Side-chain swaps in a nanobody against a stress-response A/B barrel protein

The target is the stress-response A/B barrel domain-containing protein from Alcaligenaceae.

Target sequence: MFRHIVMLSFHHPLPPGDHDEIVRMCQTIQNELAGVLELRFVTNSSDRAHSYTHAFVADFVDAAAHDEYQQAPAHLPLKQKISTLARQLIVLDYEA

Starting nanobody, numbered sequentially along the chain: QVQLQESGGGLVQAGGSLRLSCAVSGSIYSIHDSDWYRQAPGKQRELVASLTSGGSTNYADSVKGRFTITRDNAKNTVYLQMNSLKPEDTAVYYCHALLLINARASIYEFYWGQGTQVTVSS

In silico complex, binder last:
């Protein structure tokens, strides 16, 4: 299993409507791509979060499934939405 | 500091071609993802082309088969080859990229260029 975690900072506080849309996009991707075991968009509840208010937490069957996700047309709407809202990402990838 | 600078815009007749360049200046480790957007007067900014780190491309339906996005990693430059141009392609074109700033810390940052005008006359 390959785990992909992306911690995000945003230019502005994320509006609830945008949050809900991102959650729906995650559900669509998980339903459409068999190699995506789980894809969650979560709020960082830590008092040590600094500017990283949210994260994607994703589990893939393997590293190849993660590569397919990154290139998949189904991922593009989520990537586009994040690219217009986010300021900075920190990425943690590992084999579980 | 890190900047994206577009070039290659201008005036061209319908049916003609232009090649846009987006040069990344400053200290970066790599260009991860890159995109071209455009905005015509009175319209919303729209995605034209995208290129992932893995080499996958996607295009708006209105430009498929006419436009090609490429990247030269050695020059830290992204290109948009625009062929068979139509008056409807008239817009300001913006480069947008996700840049790997610190490879050791896995820190990525989004940047926009200032835009370059493309005008297609009939």
């Amino acid at each position: 299993m390959f785990r992909h975690i992306v911690m995000l900072s945003f230019h502005h506080p994320l509006p609830p409507g945008d949050h809900d849309e991102i959650v729906r996009m995650c559900q669509t991707i998980q339903n459409e791509l068999a190699g995506v075991l789980e894809l969650r968009f979560v709020t960082n509840s830590s008092d040590r979060a600094h500017s990283y208010t949210h994260a994607f937490v994703a589990d893939f069957v393997d590293a190849a499934a993660h590569d397919e996700y990154q290139q998949a047309p189904a991922h593009l709407p989520l990537k586009q939405k994040i690219s217009t809202l986010a300021r900075q990402l920190i990425v943690l990838d590992y084999e579980a | 500091q890190v900047q994206l600078q577009e070039s290659g815009g201008g005036l061209v007749q319908a049916g003609g071609s232009l090649r846009l360049s987006c040069a990344v200046s400053g200290s970066i480790y790599s260009i991860h993802d890159s995109d071209w957007y455009r905005q015509a007067p009175g319209k919303q900014r729209e995605l034209v082309a995208s290129l992932t780190s893995g080499g996958s491309t996607n295009y708006a339906d209105s430009v498929k088969g006419r436009f090609t996005i490429t990247r030269d990693n050695a020059k830290n430059t992204v290109y948009l080859q625009m062929n068979s141009l139509k008056p409807e392609d008239t817009a300001v074109y913006y480069c947008h990229a996700l840049l790997l700033i610190n490879a050791r810390a896995s820190i990525y940052e989004f940047y926009w260029g200032q835009g370059t005008q493309v005008t297609v006359s009939s």

All structures here are computed models, and every binding outcome is a prediction drawn from them, not a measurement.

In the binder's CDR3, L98 rests against target L89. What does L98F do to the starting design?

Prediction: The effect is negative. The mutant cannot be placed reliably on the target, so its contacts are unknown. A rigid ring may be too bulky for the space that leucine fills.

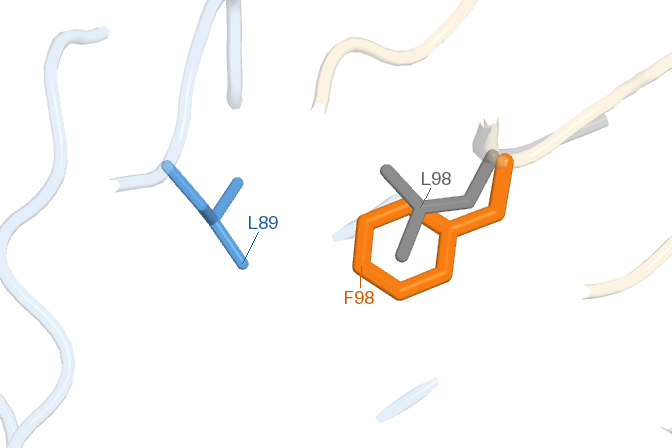
L98F beside target L89, with the old side chain in gray, the new one in orange and the target in blue. In every panel, a dashed line is a polar contact in that particular model; some don't hold up in repeat predictions, and the text doesn't count them.

Binder S106, also in CDR3, touches target V91 and shares a backbone hydrogen bond with it. How does S106F fare against the start?

Prediction: This swap has a negative predicted effect, and no dependable complex emerges. Although phenylalanine could suit a valine neighbor chemically, its size may disturb the backbone pairing.

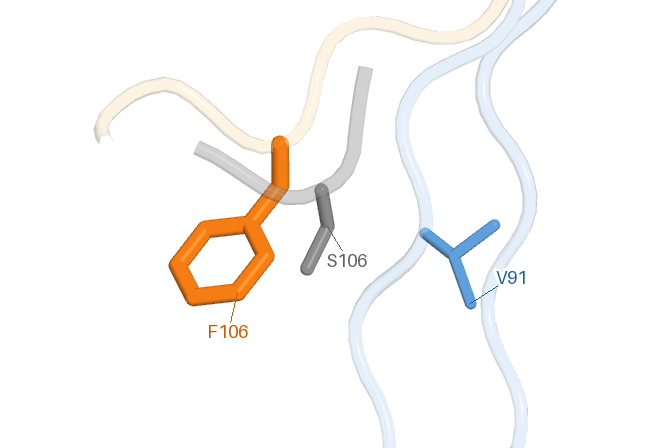
S106F next to target V91.

Binder F110, further along CDR3, lies against target I82, S83, A86 and L89, while its backbone hydrogen-bonds to that of target R87. What follows from F110L?

Prediction: The result is negative, with the binding arrangement left uncertain. Leucine is still hydrophobic, but it probably covers less of this patch between the target's helix and strand.

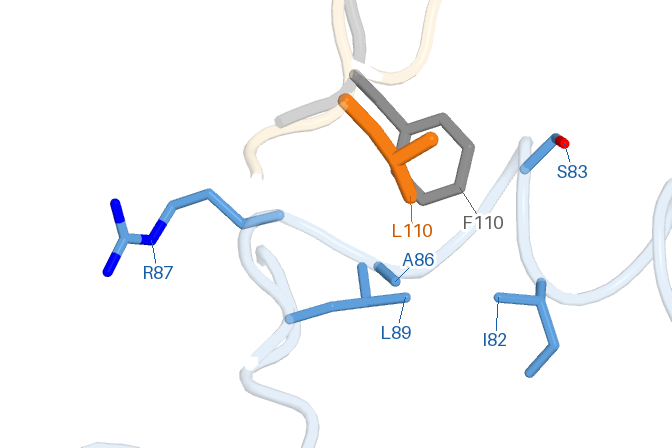
F110L among target I82, S83, A86, R87 and L89.

What if S106W puts tryptophan where the binder's serine pairs with target V91?

Prediction: The predicted effect is negative. The model offers no trustworthy contacts to inspect, but as with phenylalanine, crowding near the paired backbones is a plausible cause.

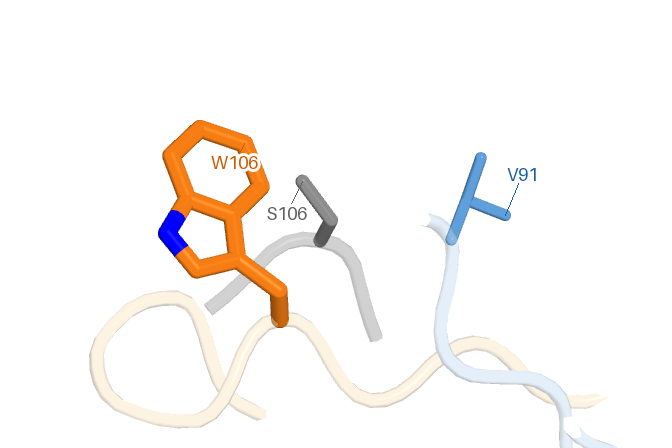
S106W next to target V91.

Binder Y108, in CDR3, contacts target L89 and V91 and makes a backbone hydrogen bond with L89. What happens when Y108F removes its hydroxyl?

Prediction: The effect comes out negative, and the mutant's placement is unsure. Tyrosine's contacts do not explain this, since its hydrogen bond to the target uses the backbone.

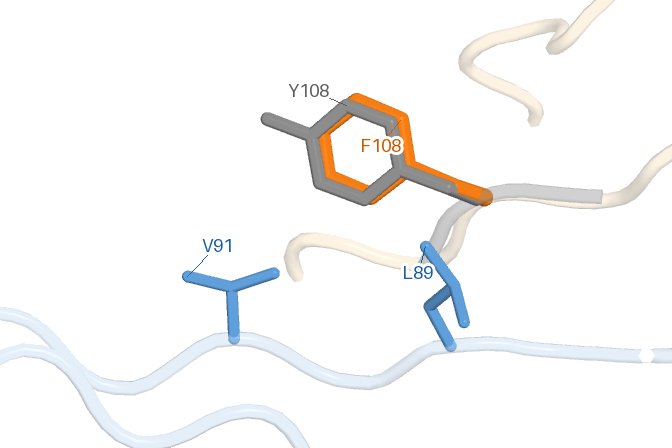
Y108F with target L89 and V91.

In CDR1, binder D33 forms a salt bridge with target K79, while binder Y108 lies over target L89 and V91. How does D33N+Y108R compare with the start?

Prediction: The pair is strongly negative and yields no reliable complex. Asparagine gives up the charge that complements lysine, and arginine brings a charge to a hydrophobic surface. Either could hurt, and this mutant does not separate them.

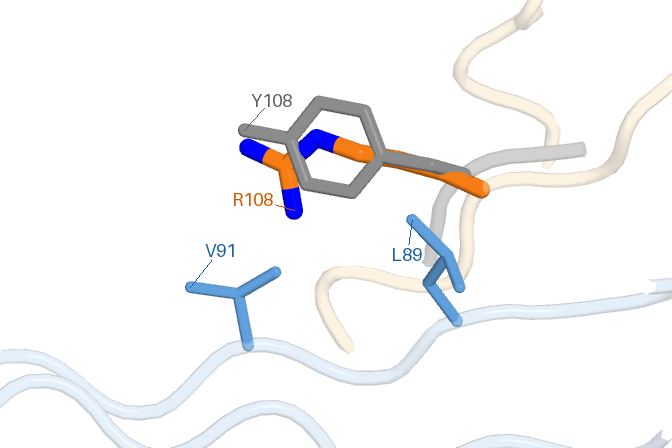
The Y108R swap with target L89 and V91.

The ring of binder F110 spans target I82, S83, A86 and L89, next to its backbone bond with target R87. What comes of F110V?

Prediction: Valine has a negative effect relative to the start, and the modeled complex is too uncertain to read. As with leucine, a smaller aliphatic side chain probably cannot stand in for the broad face of the ring.

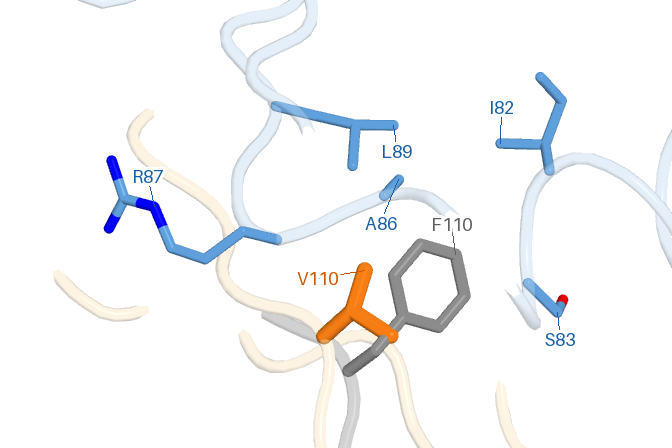
F110V among target I82, S83, A86, R87 and L89.

Binder T52, in CDR2, only grazes target Q70, Q71 and K79. What is expected of T52K?

Prediction: A large negative effect is predicted, with no well-defined position for the binder. A long, positively charged side chain might crowd this edge of the site or be repelled by target K79.

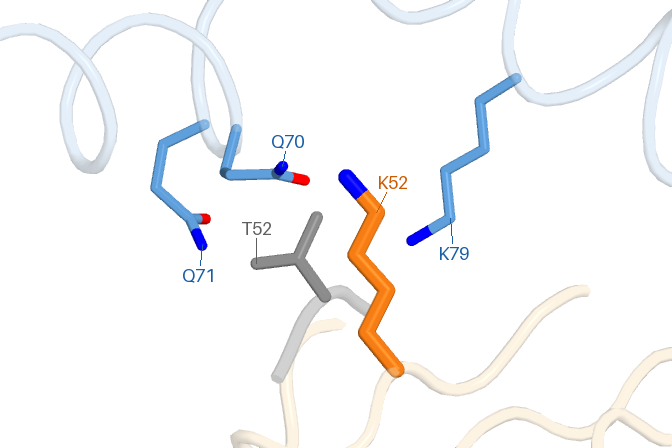
T52K near target Q70, Q71 and K79.

Binder E109, in CDR3, has only marginal contact with target R87 and Q88. What does reversing its charge with E109R do?

Prediction: The effect is positive, and this mutant replaces the starting design as the current lead. The new arginine hydrogen-bonds to target Q88. It also sits near the like charge of target R87, so the added bond seems to outweigh any repulsion.

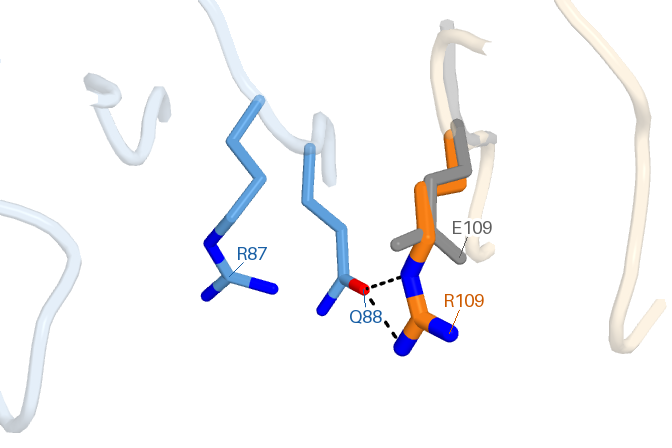
E109R beside target R87 and Q88.

With E109R in place, binder I107 in CDR3 sits against target Q88 and I90. How does I107F fare?

Prediction: The predicted effect is positive, so the current lead now carries I107F+E109R. Phenylalanine keeps the same partners, and binder Y108 regains a contact with target L89. The broader side chain may cover the target's strand better and help seat its neighbor.

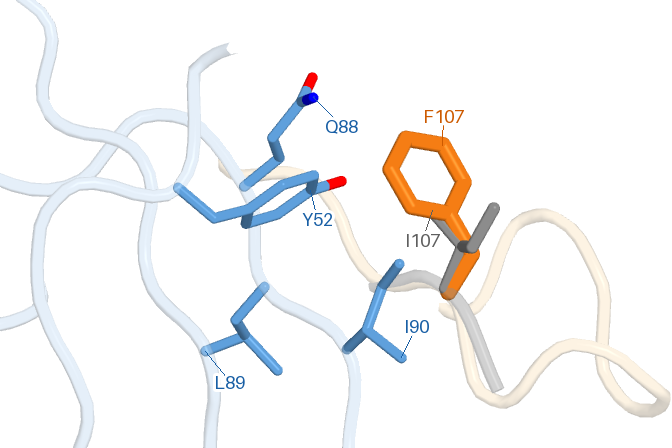
I107F with target Y52, Q88, L89 and I90.

Binder S106 still touches target V91 and pairs with its backbone. What does the flexible side chain introduced by S106M do to the current lead?

Prediction: Its effect is strongly negative, and where the binder sits becomes unclear. Methionine, phenylalanine and tryptophan differ in shape, but all are much larger than serine and all fare worse. That pattern suggests there is little room at this position.

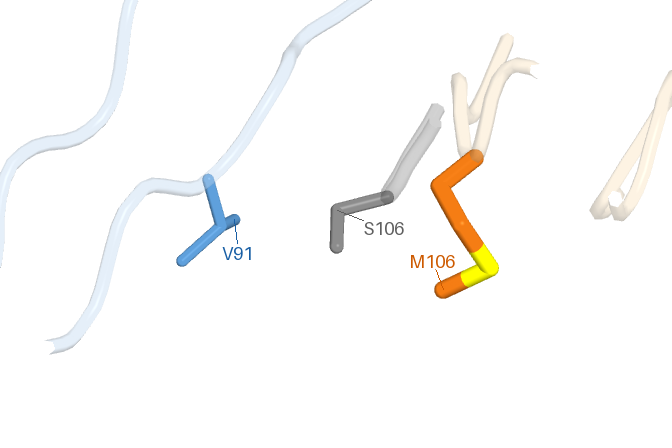
S106M next to target V91.

In the current lead, binder Y108 covers target L89 and V91 and pairs with the backbone of L89. What is the effect of Y108L?

Prediction: It is negative. Leucine keeps the backbone hydrogen bond but no longer rests against either target side chain, and binder F107 loses its contact with target I90. Hydrophobic character alone appears insufficient here, perhaps because leucine lacks the reach and flat shape of tyrosine.

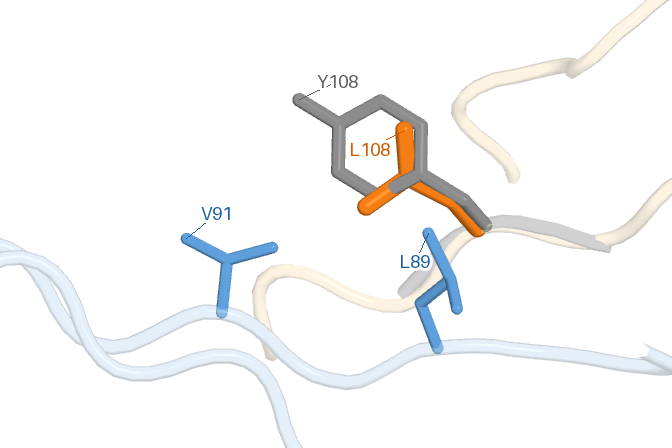
Y108L with target L89 and V91.

Binder D33 touches target K79 and forms a salt bridge with it, and binder Y108 lies across target L89 and V91. How does D33Y+Y108F compare with the current lead?

Prediction: Together the swaps have a negative effect. Binder Y33 still touches target K79 but cannot form the salt bridge, while binder F108 keeps the contacts that tyrosine makes. The lost charge pair is the visible suspect. However, Y108F alone is negative in the starting design, so the loss cannot be assigned to position 33 only.

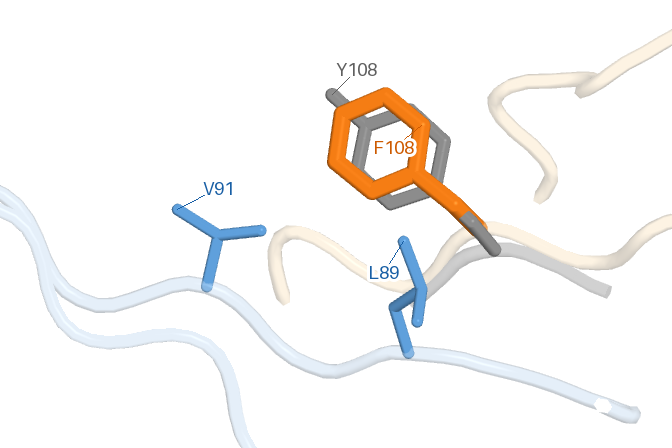
The Y108F swap with target L89 and V91.

In CDR2, binder G54 just brushes target Q71, and binder S56 hydrogen-bonds to the same residue. What does G54Q+S56I do?

Prediction: This pair has a positive effect, and both swaps join I107F+E109R in the current lead. Binder I56 now leans on target Q71, and binder Q54 makes only glancing contact with target Q70 and Q71. The hydrogen bonds to Q71 from binder S56 and T52 are both gone. Nonpolar contact along the glutamine side chain may be worth more than bonds that water could supply equally well, but neither swap is tested alone, so the gain belongs to the pair.

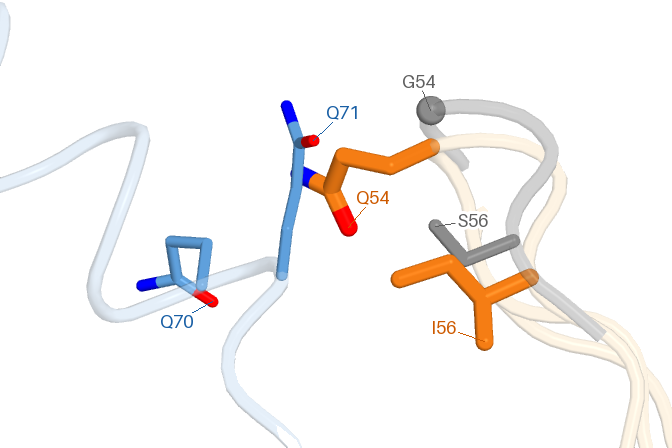
G54Q+S56I near target Q70 and Q71.

Binder F110 now contacts target S83, A86, R87 and L89 and retains its backbone bond to R87. What happens when F110Y adds a hydroxyl to the ring?

Prediction: The effect is about neutral, and the current lead keeps phenylalanine. Tyrosine makes the same contacts and the same backbone bond. Set beside the earlier leucine and valine mutants, this suggests that the aromatic ring is what matters and that the hydroxyl is merely tolerated.

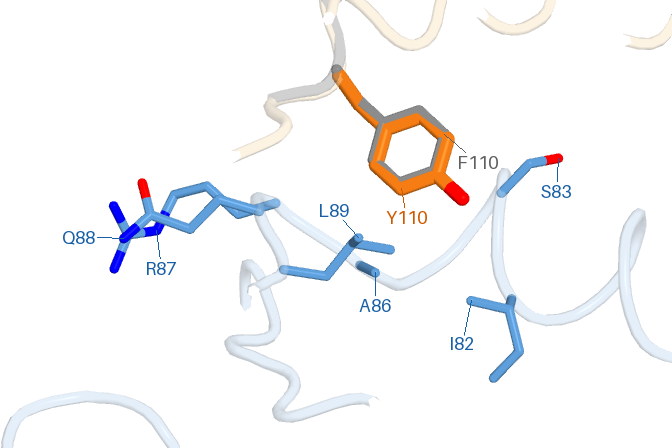
F110Y among target I82, S83, A86, R87, Q88 and L89.

In the current lead, binder D33 meets the target through its salt bridge with K79. What is expected of D33I?

Prediction: The swap is strongly negative. Isoleucine lies against target K79 but offers nothing to balance its charge. Since this swap is made alone, it is the clearest sign that the salt bridge matters and that nonpolar contact is a poor substitute.

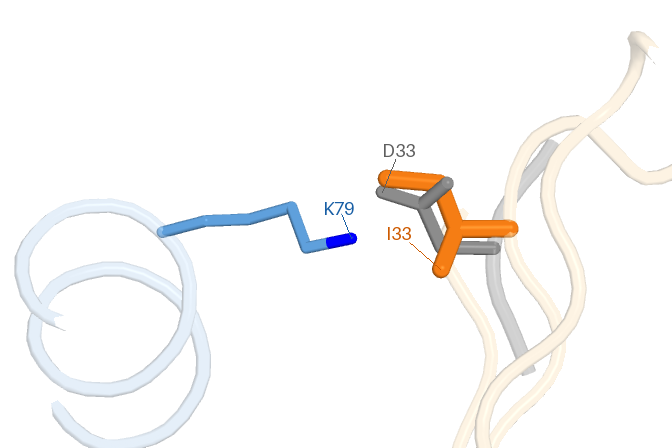
D33I beside target K79.

Binder Y108 continues to touch target L89 and V91, with a backbone hydrogen bond to L89. What follows from Y108I?

Prediction: A large negative effect results, and the binder shifts on the target. Isoleucine keeps the bond and the contact with target L89 but loses V91, and binder S106 loses both its backbone bond and its contact with V91. New interactions appear along the target's helix: binder D35 forms a salt bridge with target K79, binder Y37 touches target Q80, and binder R45 makes a backbone hydrogen bond to Q80. They evidently do not make up the loss. The short, branched side chain probably fails to hold this end of CDR3 against the target's strand.

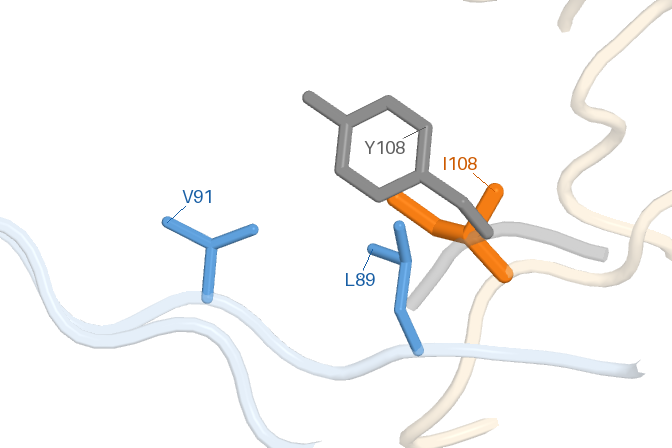
Y108I with target L89 and V91.

The best design overall is G54Q+S56I+I107F+E109R. Its predicted effect relative to the start is strongly positive, and its interface is modeled with confidence.

Final sequence: QVQLQESGGGLVQAGGSLRLSCAVSGSIYSIHDSDWYRQAPGKQRELVASLTSQGITNYADSVKGRFTITRDNAKNTVYLQMNSLKPEDTAVYYCHALLLINARASFYRFYWGQGTQVTVSS

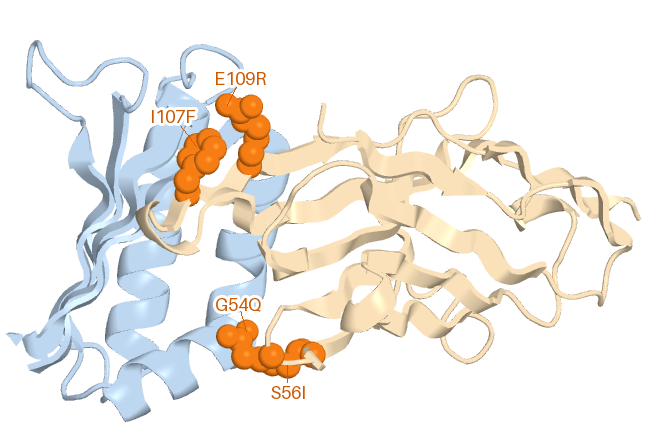
The whole final complex, with the target in pale blue, the binder in pale orange and the side chains that differ from the start as orange spheres.

The predictions favor a binder whose CDR3 runs alongside the target's strand, with binder positions 106, 108 and 110 making backbone hydrogen bonds to target V91, L89 and R87, respectively. Along this stretch they favor a small serine at 106, phenylalanine at 107 over target Q88 and I90, and tyrosine in particular at 108 over target L89 and V91. Arginine at 109 reaches target Q88, and either phenylalanine or tyrosine at 110 covers the patch between helix and strand.

On the helical side of the site, the predictions favor aspartate at binder position 33 to pair with target K79, and binder Q54 with I56, taken together, near target Q71. Binder L47 and H96 touch target Q80 and S83, but no swap tests them. The models argue against bulky side chains at 106, any of the tested replacements for Y108, aliphatic residues at 110, phenylalanine in place of L98, lysine at 52 and loss of the negative charge at 33.